Designing a nanobody against a DUF3127 domain-containing protein

The target was a DUF3127 domain-containing protein from Pseudomonadota.

Target sequence: MAVLEGNVAFVNLDEHEVYQGQSTGKYSLVLSLESADADKLAEQGVKLREYEGTKQRKFASKYDVPLFDAEGMDFNGRLTRGSKVRIAYQEGQEHPVHGVSTYLNKVKVLELAEAADGGGDF

Starting nanobody, numbered sequentially along the chain: QVQLVESGGGLVQPRGSLRLSCAASGFIFGDRVWSWYRQAPGKEREMVSTIDLWLGSINYSDSVKGRFTISRDNAKNTVYLHMNSLKPEDTAVYYCNAYTDDSNPWGQGTQVTVSS

Here is the predicted structure of the unmutated complex.
């Protein structure tokens, strides 16, 4: 089990991610990563996508993902885009073309972003 | 459960063209990696082309670069392989694959035969 920090780009941890109106059967978290952390994943064989100069990776789980606050206690809020987190994750099997899979084990919320940003719905 | 059905194979003359289709039904996919593989008699199955929808990347084997193009029609849940400048060595059964970490369905294949 490895550890990584990043900022939340997309989050589906309360319910499974939905694609075209149907559940994928998985919870998911997409992190925006600083270059050093992105390089760490790339050295391990993990493929990353680029979005406006920022590298991102999805971490997914079939199982409920426990969330903790910065003090290590149960996190009772809703994790929001822009929040800074530390995750525990596992690497899966390496595929020659698709790279190494990444499974999400748990999330520590280091800095919670404001959920009430009115610009986020438009 | 995802089911894949390939179509569009057939007999074609050298330098001809074909379009293969791979239609998906069942469980809807988002982050799947779609691939075309082929297998000629007596040979190992080999990758032809991939499209990774999440990464936004497309790859081709060296033997088909510049001649084949993979594409997707989102509305039809279908992936295509556009094959141009066909050669006798392209003769094979072509298989569609839609990979994720916990699901790796394959189609039954479609025969492409390029006459010599």
């Amino acid at each position: 089990m490895a550890v990584l920090e990043g900022n939340v780009a997309f989050v589906n941890l309360d319910e499974h991610e939905v694609y075209q109106g149907q559940s994928t059967g998985k919870y998911s978290l997409v992190l925006s990563l600083e270059s050093a952390d992105a390089d760490k994943l790339a050295e391990q064989g993990v493929k990353l996508r680029e979005y406006e100069g920022t590298k991102q990776r999805k971490f997914a789980s079939k199982y409920d993902v426990p969330l903790f606050d910065a003090e290590g206690m149960d996190f009772n809020g809703r994790l929001t885009r822009g929040s800074k987190v530390r995750i525990a994750y596992q690497e899966g099997q390496e595929h020659p073309v698709h790279g190494v899979s990444t499974y999400l084990n748990k999330v520590k919320v280091l800095e919670l972003a404001e959920a009430a940003d009115g610009g986020g719905d438009f | 459960q995802v089911q894949l059905v390939e179509s569009g194979g057939g007999l074609v003359q050298p330098r001809g063209s074909l379009r293969l289709s791979c239609a998906a039904s069942g469980f809807i996919f988002g982050d799947r990696v779609w691939s075309w593989y082929r297998q000629a008699p007596g040979k190992e199955r080999e990758m032809v082309s991939t499209i990774d929808l999440w990464l936004g990347s497309i790859n081709y084997s060296d033997s088909v670069k510049g001649r084949f193009t993979i594409s997707r029609d989102n509305a039809k849940n279908t992936v295509y392989l556009h094959m141009n400048s066909l050669k006798p060595e392209d003769t094979a059964v072509y298989y569609c694959n839609a990979y994720t970490d916990d699901s790796n369905p394959w189609g039954q294949g479609t025969q492409v035969t390029v006459s010599s």

All structures and binding effects described here were computed, not measured.

The first variant changed the binder's Ile28 to Trp, Phe29 to Tyr and Leu55 to Ile. In CDR1, Ile28 had rested against target Tyr19 and Phe29 had grazed it; in CDR2, Leu55 had met target Lys47, Leu48 and Arg49. The predicted binding call was a loss against the baseline, the best design so far. The variant could not be placed reliably, so its contacts were unknown.

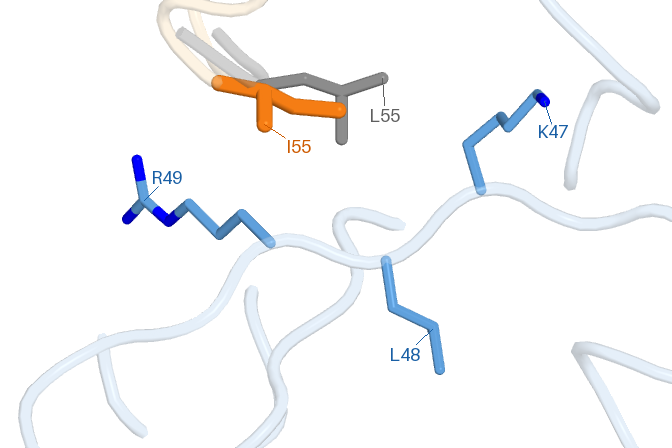
Leu55 to Ile, overlaid on the earlier pose near target Lys47, Leu48 and Arg49, with the old side chain gray, the new one orange and target residues blue. Here and below, any dashes link polar atoms that lie close in one sampled model; the text follows the consensus of the predictions, so the two can differ.

Next came Phe29 to Ile, Gly30 to Arg and Thr50 to Ile. The first two positions had brushed target Tyr19, while Thr50 in CDR2 had touched target Val97. With these in place, modelled binding was weaker than the baseline's. No dependable pose emerged, and no single substitution could be blamed.

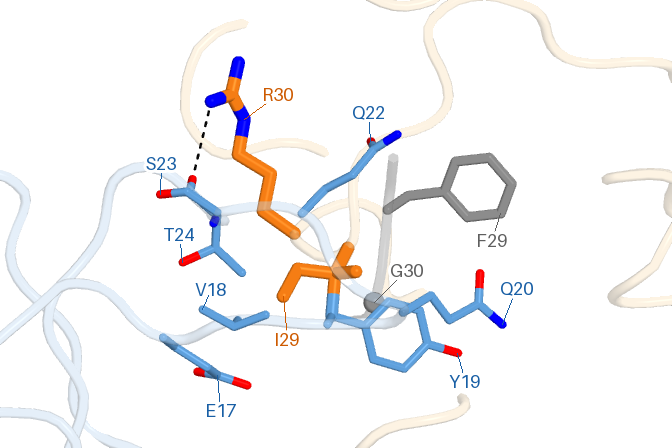
Phe29 to Ile and Gly30 to Arg near target Glu17, Tyr19 and Thr24.

Gly26 to Asp was paired with Asp101 to Asn. Gly26 had skimmed target Gln22; Asp101, in CDR3, had hydrogen-bonded to target Ser101 and touched Tyr103. Compared with the baseline, this binder lost predicted affinity. Its placement was uncertain, but removing Asp101's charge near target Lys26 may have contributed.

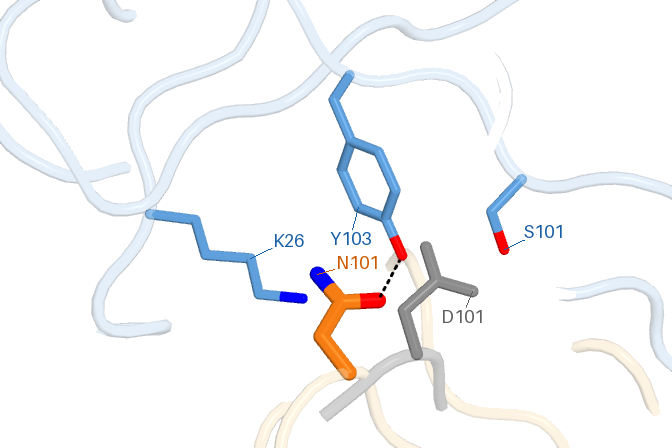
Asp101 to Asn near target Lys26, Ser101 and Tyr103.

Thr50 to Asp altered only the binder residue lying against target Val97. The substitution reduced computed affinity and left no trustworthy pose. A carboxylate is costly to strip of water, and a valine neighbour would probably offer little in return.

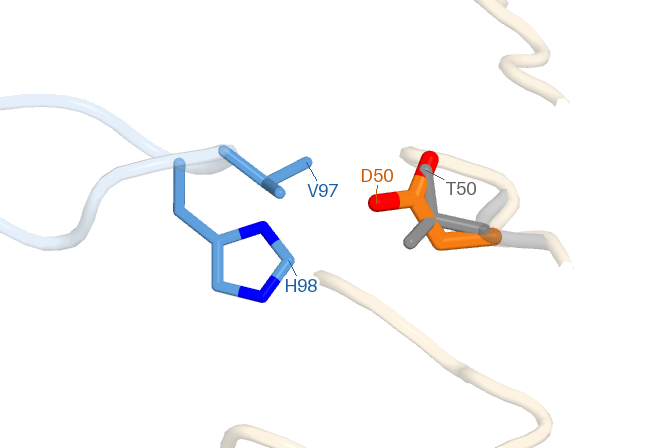
Thr50 to Asp, overlaid on the earlier pose near target Val97 and His98.

Phe27 to Tyr added a hydroxyl to a CDR1 ring that had just reached target Ser23. The predicted call was a loss. The binder's position was unresolved, and so marginal a contact did not explain the result.

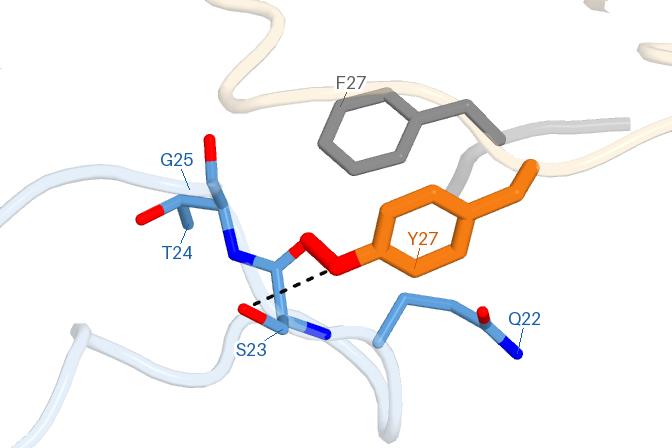
Phe27 to Tyr near target Gln22, Ser23 and Thr24.

Another variant combined Asn59 to Phe, Tyr99 to Arg and Asp102 to Gln. Asn59 had grazed target Val97, Tyr99 had lain against target His95 and His98, and Asp102 had formed a salt bridge with target Lys26. With all three in place, expected binding was weaker than the baseline's. No clear pose was found; giving up both an aromatic ring and a charge pair was a plausible cause.

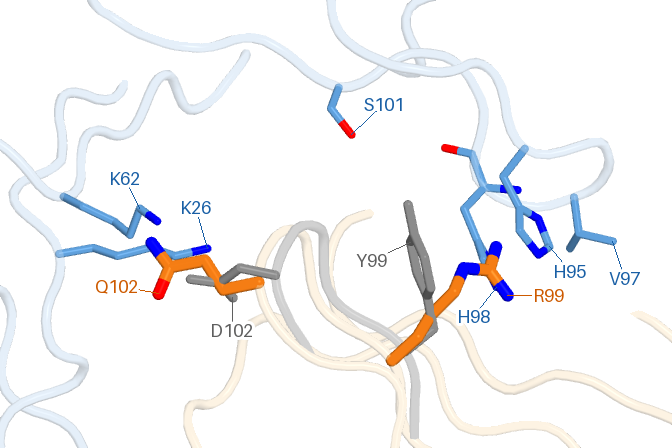
Asp102 to Gln and Tyr99 to Arg, overlaid on the earlier pose near target Lys26, His95 and His98.

Tyr99 to Phe removed just the hydroxyl from the binder ring beside target His95 and His98. Relative to the baseline, predicted affinity fell. The pose was unreliable, though the result suggested that the hydroxyl helped in this setting.

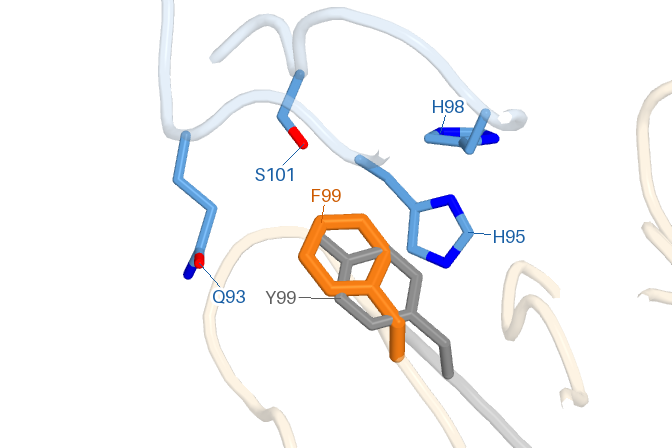
Tyr99 to Phe near target Gln93, His95 and His98.

Ile28 to Ala came with Asp31 to Glu. Ile28 had contacted target Tyr19, while Asp31 had bridged to target Lys58 and sat near the like-charged Glu17. The pair reduced modelled affinity, with no settled pose. Less nonpolar surface or a repositioned charge could have been responsible.

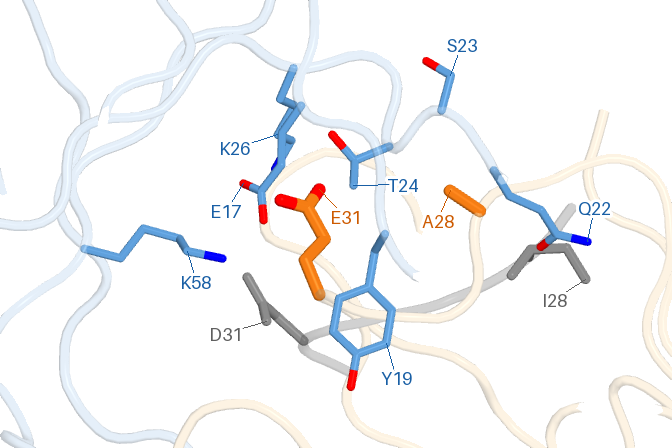
Asp31 to Glu and Ile28 to Ala near target Glu17, Tyr19 and Lys58.

Val33 to Asp changed a CDR1 residue that had leaned on target His98. The predicted call was a gain, and this variant became the baseline. Asp33 kept the contact and added a hydrogen bond to His98, probably because a carboxylate can accept one from histidine and valine cannot. Elsewhere, framework Met47 met target Val97 and binder Asp52 bridged to target Lys47. Binder Asp101 lost its hydrogen bond to target Ser101 but stayed in contact, and now paired with target Lys26.

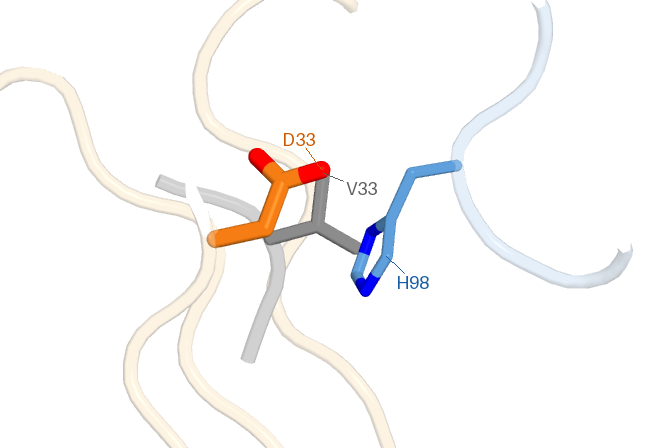
Val33 to Asp beside target His98.

Ile28 to Thr and Asp101 to Tyr followed. Ile28 had by then only brushed target Gln22, whereas Asp101 had engaged target Lys26, Ser101 and Tyr103. With both in place, computed binding was far weaker than the baseline's, and no credible pose remained. Trading a salt bridge for a bulky neutral ring seemed the likelier cause.

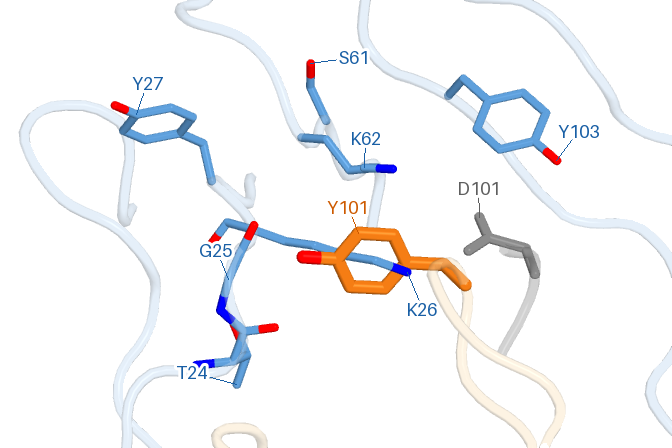
Asp101 to Tyr, overlaid on the earlier pose near target Lys26, Lys62 and Tyr103.

Ile28 to Asn was tried with Asp102 to Glu. Ile28 had skimmed target Gln22, and Asp102 had bridged to target Lys26 and Lys62. Against the baseline, this binder showed a large predicted loss of affinity and could not be positioned with confidence. Glutamate kept the charge, so its extra length may have mattered, or else the loss of Ile28.

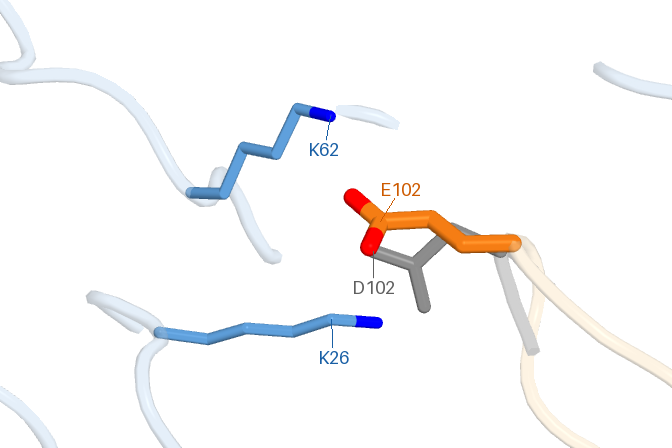
Asp102 to Glu near target Lys26 and Lys62.

The next variant carried Phe27 to Tyr, Gly30 to Pro and Asp52 to Met. Phe27 had made no steady contact, Gly30 had grazed target Tyr19, and Asp52 had paired with target Lys47. The substitutions enhanced predicted affinity, and all three entered the baseline. Tyr27 just reached target Gln22, Pro30 settled against Tyr19, and Met52 lay along Lys47 and Val97. The salt bridge at position 52 was gone, as was binder Asp31's to target Lys58. Proline sits well on aromatic rings and methionine suits lysine's hydrocarbon stem, so nonpolar contact may have outweighed those losses, although no substitution was isolated.

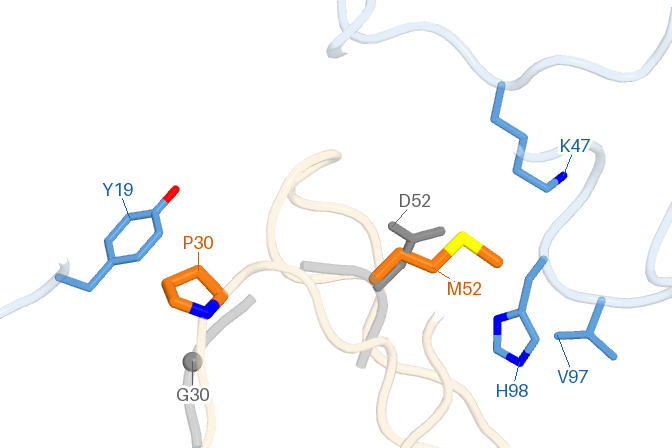
Asp52 to Met and Gly30 to Pro near target Tyr19, Lys47 and Val97.

Asp33 to Ala was combined with Tyr99 to Phe. Asp33 had hydrogen-bonded to target His98, and Tyr99 had touched target His95 and His98. The predicted call was essentially no change, so the baseline stayed. The pose shifted: Ala33 met both histidines and Phe99 met target Gln93 and His95. Binder Tyr27 reached target Tyr19, and Asp31 regained target Lys58 while nearing the like-charged Glu17. Meanwhile, Met52 lost target Lys47 and Val97, and Leu55 lost Arg49. These exchanges may have cancelled out.

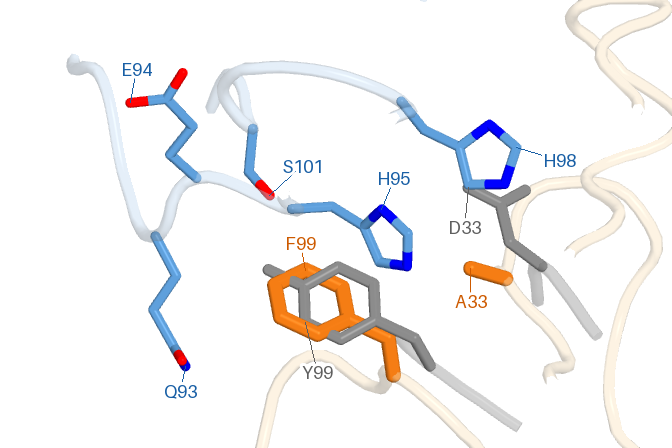
Tyr99 to Phe and Asp33 to Ala near target Gln93, His95 and His98.

Tyr27 to Phe, Trp54 to Glu and Asp101 to Glu were made together. Tyr27 had brushed target Gln22; Trp54, in CDR2, had spanned target Val30, Arg49, Gln56, Arg57 and Lys58; Asp101 had bridged to target Lys26. With these in place, modelled binding was much weaker than the baseline's, without a reliable pose. Losing the broad indole was a likely cause: despite the positive neighbours, glutamate could hardly cover the same surface.

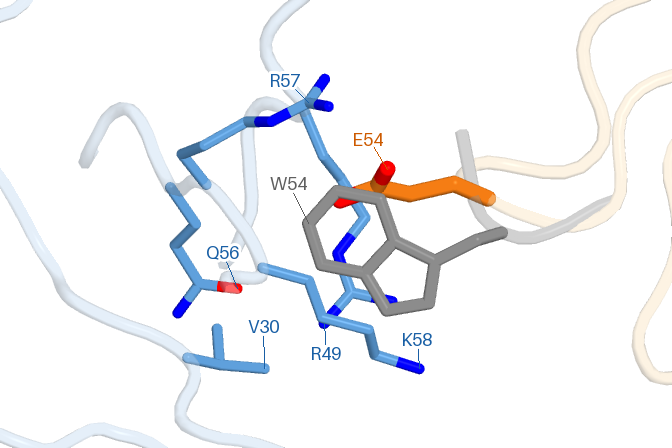
Trp54 to Glu, overlaid on the earlier pose near target Val30, Arg49, Gln56, Arg57 and Lys58.

Then came Asp31 to Gly, Tyr99 to Leu and Asp101 to Asn. Asp31 had lacked a steady partner, Tyr99 had met target His95 and His98, and Asp101 had paired with target Lys26. Compared with the baseline, expected affinity dropped sharply. Placement was uncertain, but the two CDR3 substitutions removed a ring and a charge, either of which might have mattered.

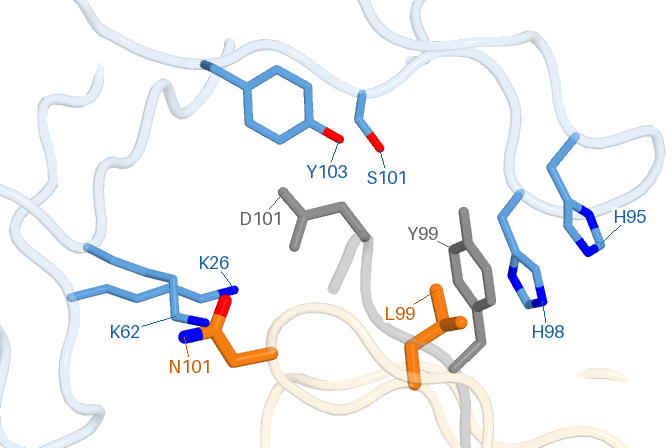
Asp101 to Asn and Tyr99 to Leu, overlaid on the earlier pose near target Lys26, His95 and His98.

Tyr27 to Phe was paired with Leu55 to Ile. Tyr27 had skimmed target Gln22, and Leu55 had touched target Lys47, Leu48 and Arg49. The pair enhanced computed affinity and joined the baseline. Phe27 lay more fully against Gln22, Ile55 kept Lys47 and Leu48 but not Arg49, and binder Met52 lost target Val97. A better-seated Phe27 would fit the earlier loss with tyrosine alone. However, both substitutions had also appeared in losing combinations, so neither could take sole credit.

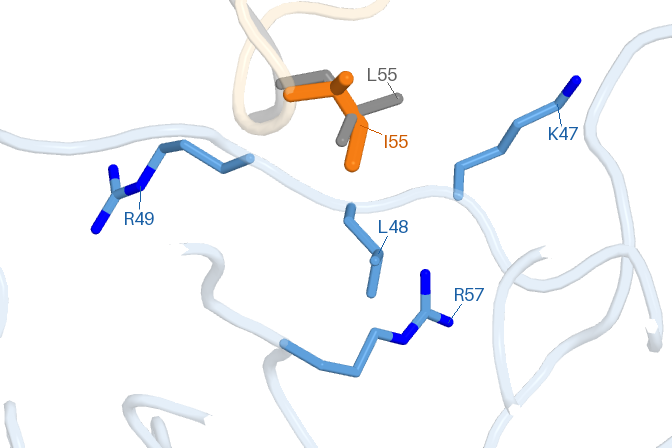
Leu55 to Ile near target Lys47, Leu48 and Arg49.

Phe29 to Glu, Pro30 to Asn and Ser35 to Val altered CDR1. Phe29 had rested on target Tyr19 and Thr24, Pro30 on Tyr19, and Ser35 had grazed target Val97 and His98. The predicted call was a large loss, with no dependable pose. Replacing both rings beside Tyr19 with polar groups probably removed useful nonpolar contact.

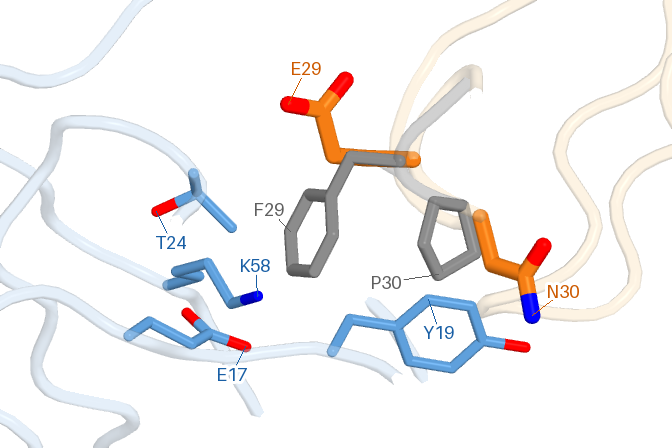
Phe29 to Glu and Pro30 to Asn, overlaid on the earlier pose near target Glu17, Tyr19 and Thr24.

The best design overall carried Gly30 to Pro, Val33 to Asp, Asp52 to Met and Leu55 to Ile, with Phe27 restored. Its interface was modelled with confidence, and its predicted binding was far better than the starting nanobody's.

Final sequence: QVQLVESGGGLVQPRGSLRLSCAASGFIFPDRDWSWYRQAPGKEREMVSTIMLWIGSINYSDSVKGRFTISRDNAKNTVYLHMNSLKPEDTAVYYCNAYTDDSNPWGQGTQVTVSS

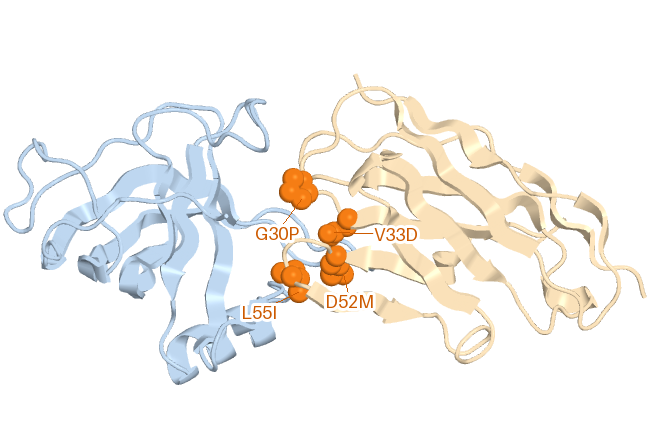
The whole final complex, with the target pale blue, the binder pale orange and side chains differing from the start as orange spheres.

Overall, the predictions favored a large aromatic at binder position 54, where tryptophan covered target Val30, Arg49 and Gln56 through Lys58 and hydrogen-bonded to Asp121. They favored nonpolar rings in CDR1: Phe29 and Pro30 against target Tyr19, and Phe27 against Gln22. Binder Met52 and Ile55 suited the target's Lys47 and Leu48 region, while Met47 and uncharged Thr50 flanked target Val97. Binder Asp33 and Tyr99 suited the target's histidines, though alanine and phenylalanine together did about as well. Binder Asp101 and Asp102 supplied short acidic partners for target Lys26.

The predictions argued against a charge at binder position 50, polar replacements at 29, 30 or 54, nonaromatic residues at 99, and changes to Ile28 or either CDR3 aspartate. Except at position 50, those warnings came from combined substitutions, so they remained tentative for any single residue.